# Mutations in an antibody Fv directed at an archaeal Spt4/RpoE2 protein

The target was an archaeal Spt4/RpoE2 zinc finger domain-containing protein.

Target sequence: MIQKSGSYLACLECRRVFQKSQLKRQKKEANEQKLKCPYCGSTRFTNKFTNLILCLDPEKAQITEEIEPKIKKPGIYAFFLE

Starting Fv, numbered sequentially along each chain: VH: QVQLQESGPGLVKPSETLSLTCTVSGGSVSGITSLWGWIRQPPGKGLEWIGSIYYKGNTNYNPSLKSRVTISVDTSKNQFSLKMNSMTAADTAVYYCARQYGIRGPSSGTFRDVRIHYWGQGTLVTVSS VL: QSALTQPPSVSGAPGQRVAISCTGSSAIIGDRNGVHWYQQLPRTAPKLLIYGNQVRFSGVPDRFSGSQSGTSASLVITGLQPEDEADYFCQSFDSSLEAVVFGTGTKVTVL

Predicted starting complex, target first:
């Protein structure tokens, strides 16, 4: 069982990890009703995730071809999501 | 882009076993987050999910079909397959292979929140009475 | 019967707005499960249109949008075009059965 993250959220649709404070700030600035993934636009997140992958250069990383959906931007991605 | 192609017989006799193969190109069946599986559609009717497989062998099957369905992966050929026993006229349908997306935790053997990202073009299987 | 219910058909004139509902139980449509939408043009395979309630899949025009509230989801097509005439299916995941569930399907007719 994965412990809850207090400071970070992972997008359930694209696996990308964000600081919760960043998402809250962007929601307030956009005057929106829900947190929104800046990468894919999803409003579905989890604070239970693990096995983080740091992608610095998605065009050179072999792992980007093995992950669905395909990683196209640098960032931190969670392999396991609950 | 990932492409999926079904192959197998279009005609199966009642009580016999359907065997279909899906050939994957433009991607690997061994994708660490990818699921593979089958959906069917009787002519003029809706969609019915058959099941999913992760390449290491973990499967989820539609409970209504589970007793007669086996899905397997052959990583050396970049293929996955469907075997469905005891075919009847009610099993006449277009069969689609598919690449699916799902999520799981590190201790889970099963995927959840499954959706279909890529579909094959489908192959009609007719069960003659 | 299917656990996800859609109207059998909807219609609209070119340029108009149509909406397709998808309703189910709280076990199937809710906070834990995304609703996904597929378009099936005549005599073709379905293709993914919207996933995770509202995210457009690659290549899908922005006149297609999705939403979810409570135990209901909706697909909206604005600026309706003749090529949008197709069958549309919603889909979710039943966590208790560990099974994919498709909606009953909706035929969209462009008048």

All structures were predicted, and every binding outcome was computed from their interfaces rather than measured.

## CDR-L1 and target R44

In the first trial, with light-chain N33Q and G34S in place, the binder was predicted to fall far short of the reference (the best design so far, here the starting Fv). Both original CDR-L1 residues only grazed target R44, yet the variant could not be placed on the target with confidence. Such faint contacts did not explain the loss, and neither mutation could be blamed individually.

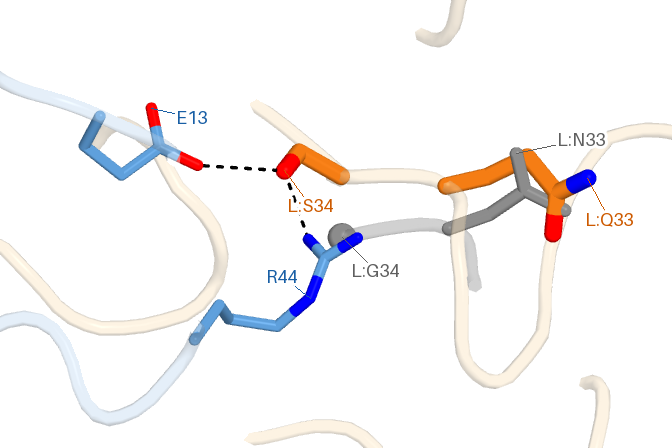
Light-chain N33Q and G34S near target E13 and R44, with old side chains in gray, new ones in orange and target residues in blue. Here and below, any dashes link polar atoms that lie close in one sampled model; the text follows the consensus of the predictions, so the two can differ.

## The heavy-chain loops and the target's C-terminal region

Heavy-chain I103P loosened the modelled grip on the target. In CDR-H3, the isoleucine had rested against target L81, whereas proline only brushed L81 and R15. The loss of a hydrophobic contact was a likely cause, although proline may also have constrained the loop.

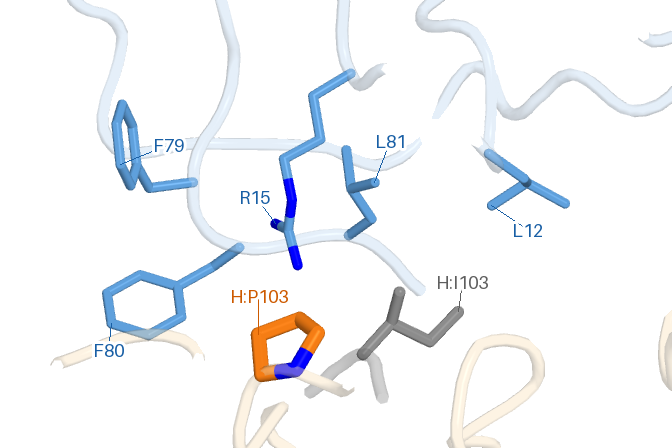
Heavy-chain I103P with target L12, R15 and F79 to L81.

Heavy-chain T33K was expected to leave the Fv much less able to bind. This CDR-H1 threonine had nestled among target R15, I67 and F79 and hydrogen-bonded to the backbone of E68. No reliable pose emerged with lysine, perhaps because a long, positive side chain fitted poorly in a confined site beside a target arginine.

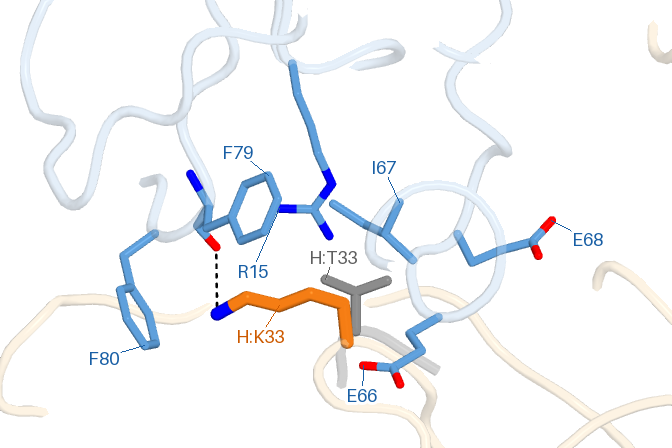
Heavy-chain T33K with target R15, I67, E68 and F79.

For heavy-chain G105Y, the prediction was a probable loss in affinity. Glycine had skimmed target F80, L81 and E82. Tyrosine leaned on E82, but the neighbouring heavy-chain R104 lost its main-chain hydrogen bond with target L81, suggesting that the added bulk disturbed the loop's pairing with the target strand.

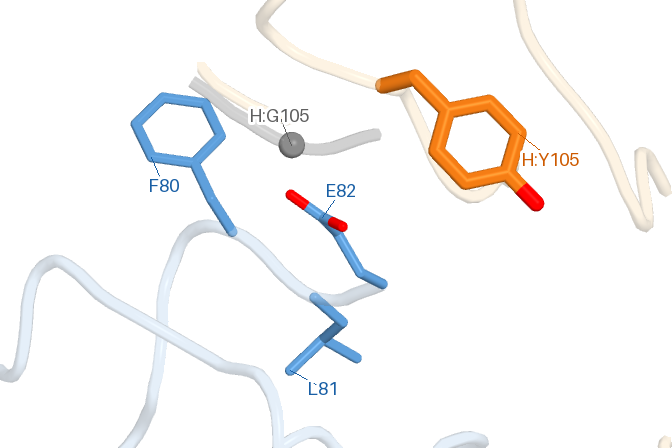
Heavy-chain G105Y beside target F80, L81 and E82.

The variant combining heavy-chain I32R and S34F was computed to bind more strongly than the reference. Isoleucine had touched target F79 and shared a main-chain hydrogen bond with E66. Arginine still met F79 and bonded to E66 through its own backbone, but added a salt bridge to that glutamate. Phenylalanine also settled against E66, where serine had only grazed target E68.

Nearby, heavy-chain T33 left target R15 and moved its hydrogen bond from the backbone of E68 to that of E66. Heavy-chain Y101 exchanged a bond to the target L12 backbone for one to R15, and gained contact with I67. Closer engagement of E66 plausibly explained the gain, though neither mutation was tested alone. Both were carried forward.

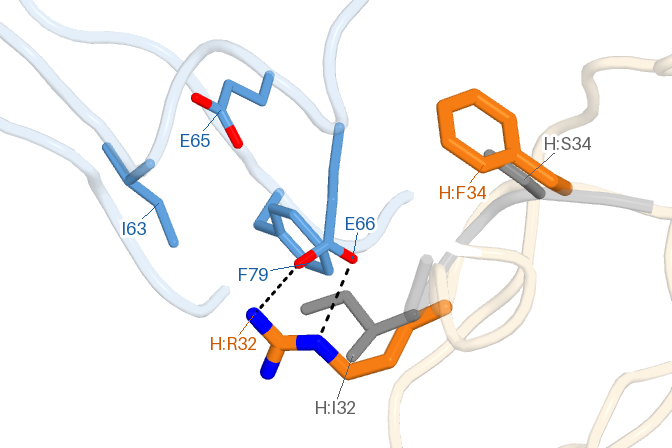
Heavy-chain I32R and S34F, with the two designs superimposed, near target I63, E65, E66 and F79.

## CDR-H3 between target L12 and E82

With heavy-chain D113F in place, the binder outperformed the reference in the prediction. Aspartate had formed a salt bridge with target R44, but lay close to the similarly charged E13. Phenylalanine instead lay against target L12. Among other shifts, heavy-chain R112 was no longer near the positive target R44, while hydrogen bonds from heavy-chain G105 and H117 disappeared. A hydrophobic contact and reduced repulsion apparently outweighed the lost polar bonds, and D113F joined the reference.

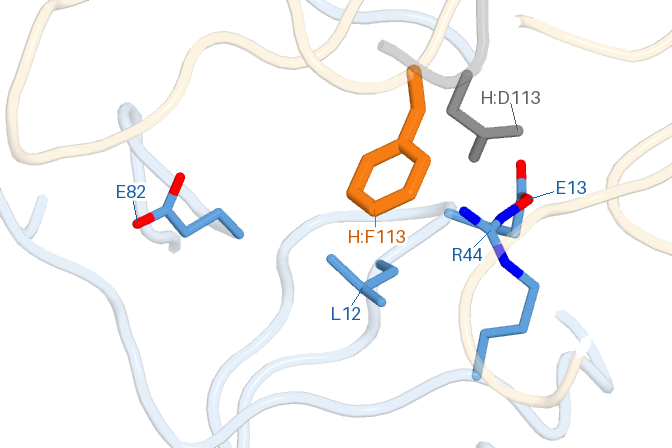
Heavy-chain D113F among target L12, E13, R44 and E82.

The predicted hold of the heavy-chain G105R variant slackened. Unlike glycine, arginine pressed against target E82 and formed a salt bridge with it, so the contacts alone did not account for the result. Since tyrosine had also fared worse here, the loop may have depended on glycine's small size or backbone freedom.

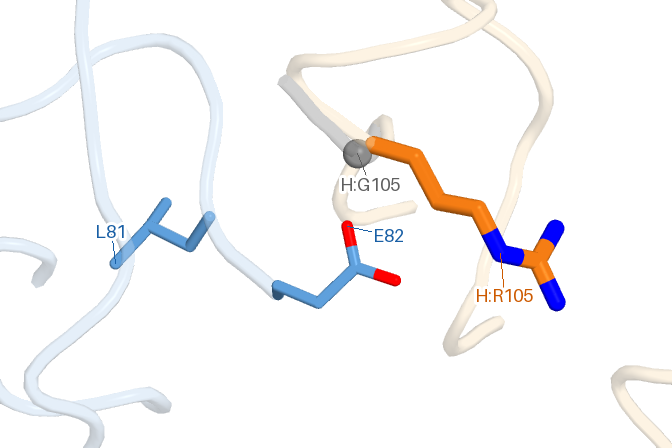
Heavy-chain G105R beside target L81 and E82.

Heavy-chain P106L was modelled as leaving the Fv less able to bind. Proline had lain across target T50, F80, L81 and E82. Leucine retained these partners, reached K48 and F49, and bonded to E82 through its backbone, although heavy-chain I103 shifted from target R15 to L12. The wider footprint did not help, possibly because proline's ring had held the loop in a useful shape.

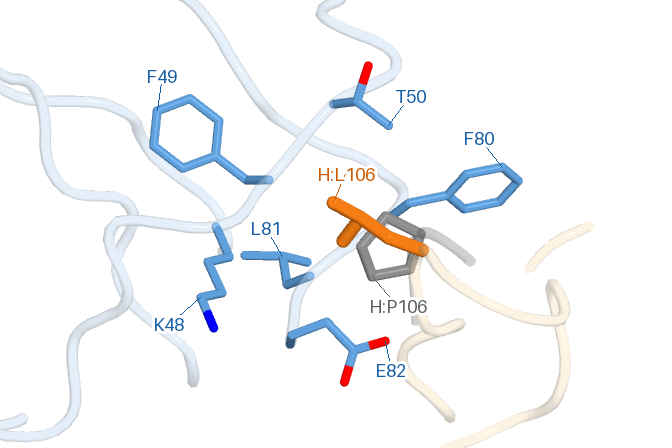
Heavy-chain P106L with target K48 to T50 and F80 to E82.

Pairing heavy-chain P106Y with light-chain G34E pointed to a large loss in computed affinity. Tyrosine kept proline's contact with target T50 and F80 and made a backbone hydrogen bond to E82, but no longer rested on L81 or E82. Glutamate formed a salt bridge with target R44, which glycine had scarcely reached, while bringing negative charge near target E13. Light-chain R32 lost its bond to R44, and heavy-chain R112 its salt bridge with E82. Both repulsion and altered loop shape could have contributed.

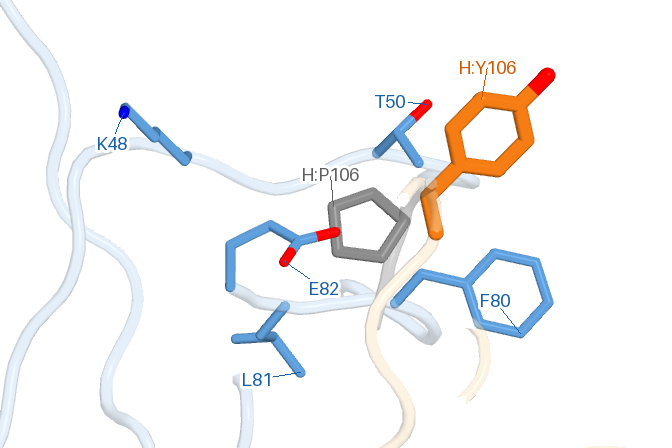
Heavy-chain P106Y with target K48, T50 and F80 to E82.

## The base of CDR-H3

The heavy-chain H117Y variant was predicted to bind more tightly than the reference. Histidine had sat against target E68, whereas tyrosine barely reached it and the adjacent heavy-chain Y118 took up the contact. Heavy-chain Y101 lost a bond to the E68 backbone, and light-chain Y51 lost contact with target P69. The loop base may have settled more favorably, but the contacts offered no clear explanation. H117Y was retained.

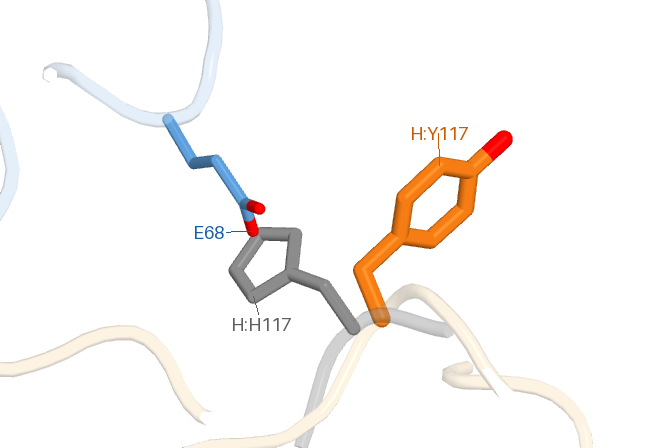
Heavy-chain H117Y beside target E68.

## The light-chain edge

Carrying light-chain D31E and Q54S, the binder roughly matched the reference in predicted binding. Aspartate had made no consistent contact, and the longer glutamate only brushed target K34 and R44. In CDR-L2, serine gave up glutamine's hydrogen bond to the target G41 backbone for a glancing contact with T43. Neither mutation was kept.

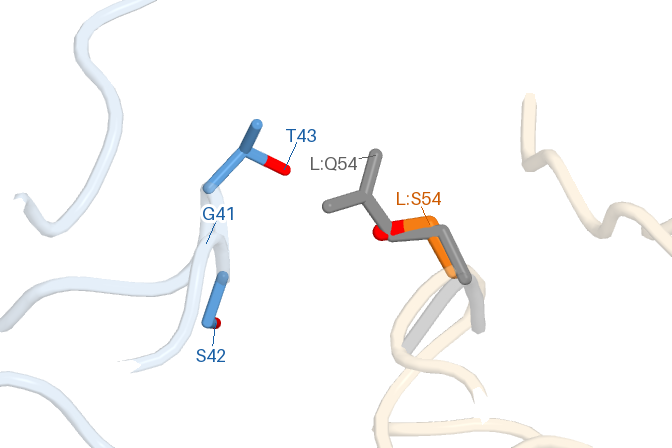
Light-chain Q54S in the paired variant, near target G41, S42 and T43.

With light-chain Q54S alone, the modelled grip neither tightened nor loosened appreciably. The bond to target G41 again gave way to a faint touch on T43. That bond therefore seemed to contribute little, and D31E was unlikely to have masked a loss in the preceding trial. The reference was unchanged.

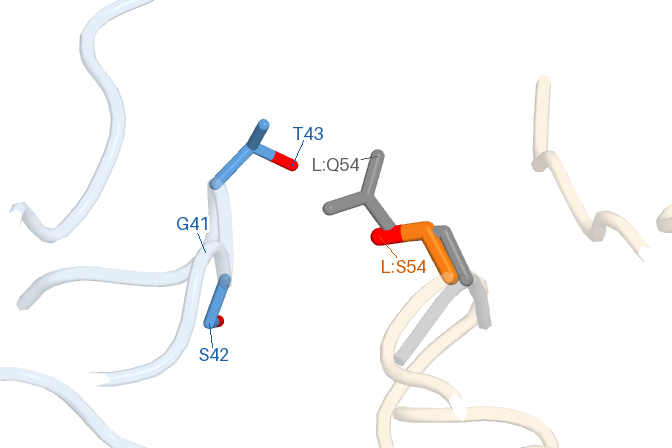
Light-chain Q54S alone, near target G41, S42 and T43.

## CDR-H3 at target E13, R15 and E68

Heavy-chain R115L was expected to make the Fv far less capable of binding. Arginine had linked two target segments, through a salt bridge with E13 and a hydrogen bond to the E68 backbone. A leucine side chain could supply neither, which probably explained why the variant had no dependable placement on the target.

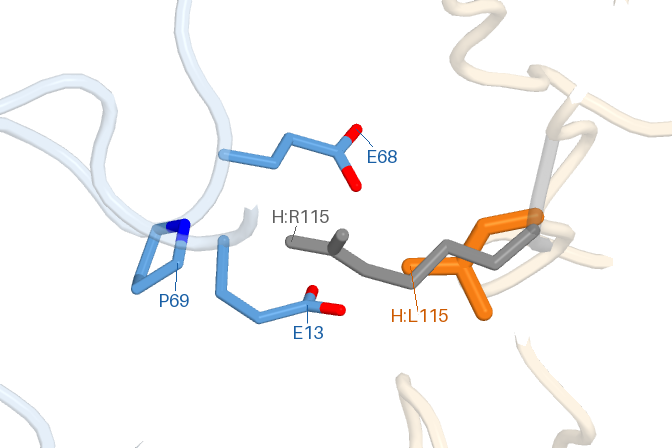
Heavy-chain R115L, with the two designs superimposed, near target E13, E68 and P69.

The computed verdict on heavy-chain Y101R was a likely drop in affinity. Tyrosine had hydrogen-bonded to target R15 and lain along I67 and E68. Arginine bonded to the backbones of target L12, E13 and E68, but left I67 and placed positive charge beside R15. Heavy-chain R32 and T33 also lost contacts with target E66. Repulsion and the disturbance to CDR-H1 may have cost more than the new bonds returned.

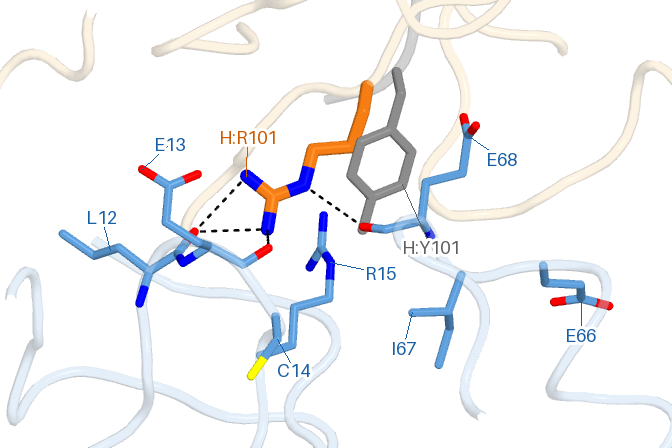
Heavy-chain Y101R between target L12 to R15 and E66 to E68.

## CDR-H1, CDR-L1 and the middle of CDR-H3

Heavy-chain T33W and G105R together were predicted to bind much more weakly than the reference. Tryptophan kept threonine's contact with target E66 and F79 and reached F80, but lost the hydrogen bond to the E66 backbone. Heavy-chain R32 also lost its hold on E66, including the salt bridge, while the arginine replacing glycine lay against target E82. G105R alone had cost less on an earlier reference, suggesting that the bulky tryptophan added harm, in keeping with the result for lysine at that position.

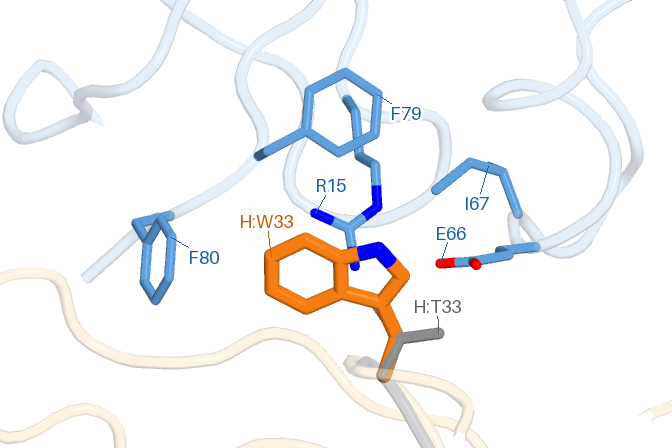
Heavy-chain T33W with target R15, E66, I67, F79 and F80.

With heavy-chain S30T, the binder was modelled as about level with the reference. Neither serine nor threonine made lasting contact with the target, so the added methyl group presumably had little to act on. The mutation was not adopted.

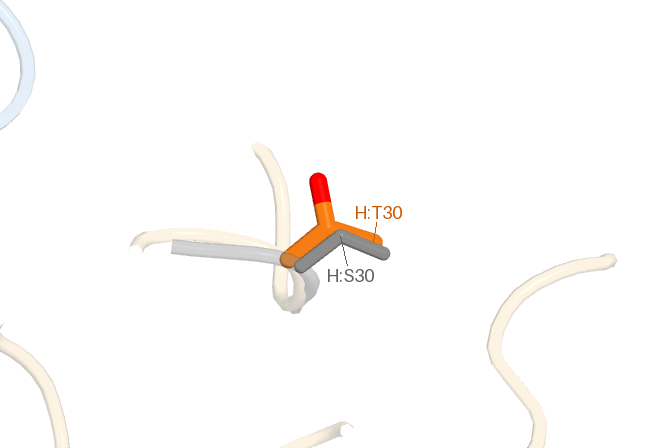
Heavy-chain S30T, with no target residue close enough to be drawn.

Combining heavy-chain P106L with light-chain R32E loosened the predicted grip greatly. Leucine touched target M1, T50 and F80 but gave up proline's contacts with L81 and E82. The light-chain arginine had hydrogen-bonded to target R44 and the E82 backbone, whereas glutamate found no steady partner. Heavy-chain R112 also lost its salt bridge with E82. P106L alone had been less damaging on an earlier reference, so reversing the charge near the target's acidic C-terminus may have deepened the loss.

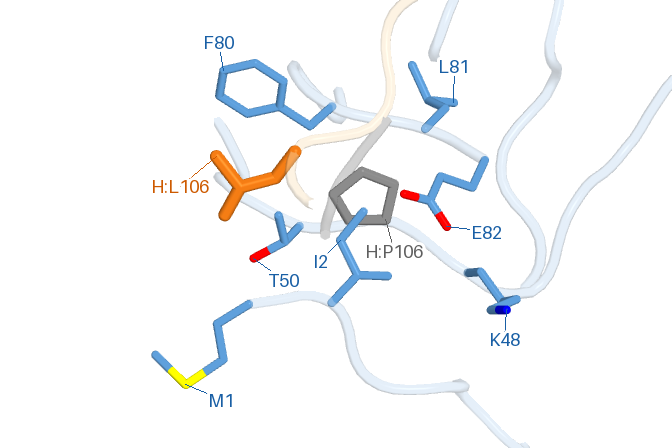
Heavy-chain P106L with target M1, T50 and F80 to E82.

## The interface as a whole

The best design carried heavy-chain I32R, S34F, D113F and H117Y, with the light chain unchanged. Its interface was modelled with confidence, and it was predicted to bind far better than the starting Fv.

Final sequence: VH: QVQLQESGPGLVKPSETLSLTCTVSGGSVSGRTFLWGWIRQPPGKGLEWIGSIYYKGNTNYNPSLKSRVTISVDTSKNQFSLKMNSMTAADTAVYYCARQYGIRGPSSGTFRFVRIYYWGQGTLVTVSS VL: QSALTQPPSVSGAPGQRVAISCTGSSAIIGDRNGVHWYQQLPRTAPKLLIYGNQVRFSGVPDRFSGSQSGTSASLVITGLQPEDEADYFCQSFDSSLEAVVFGTGTKVTVL

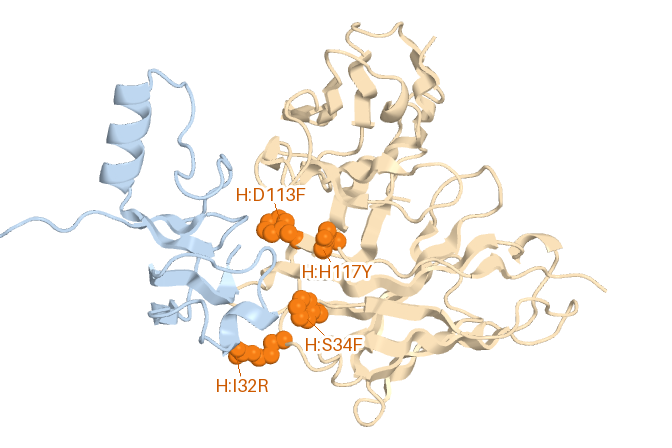
The whole final complex, with the target in pale blue, the binder in pale orange and side chains that differ from the start as orange spheres.

The predictions favored an interface carried mainly by the heavy chain, with arginines facing the target's glutamates: heavy-chain R32 at E66, R99 at E68, R112 at E82 and R115 at E13. In CDR-H1, they favored the small, hydrogen-bonding T33 between the jointly introduced R32 and F34. In CDR-H3, they favored an uncharged, hydrogen-bonding aromatic at 101 beside target R15, hydrophobic I103 and F113 against target L81 and L12 respectively, and tyrosine at 117. Heavy-chain G105 and P106 were best left alone, probably to preserve the loop's shape along the target strand.

The changes to avoid, on these predictions, were long or bulky residues at heavy-chain 33, 105 and 106, proline at heavy-chain 103, removal of heavy-chain R115, and like charges beside target E13 or R15. Light-chain R32 to G34 also warranted caution, although they were changed only in paired mutations, whereas heavy-chain S30 and light-chain Q54 tolerated the small polar replacements tried. Added contacts alone were no guarantee of better predicted binding.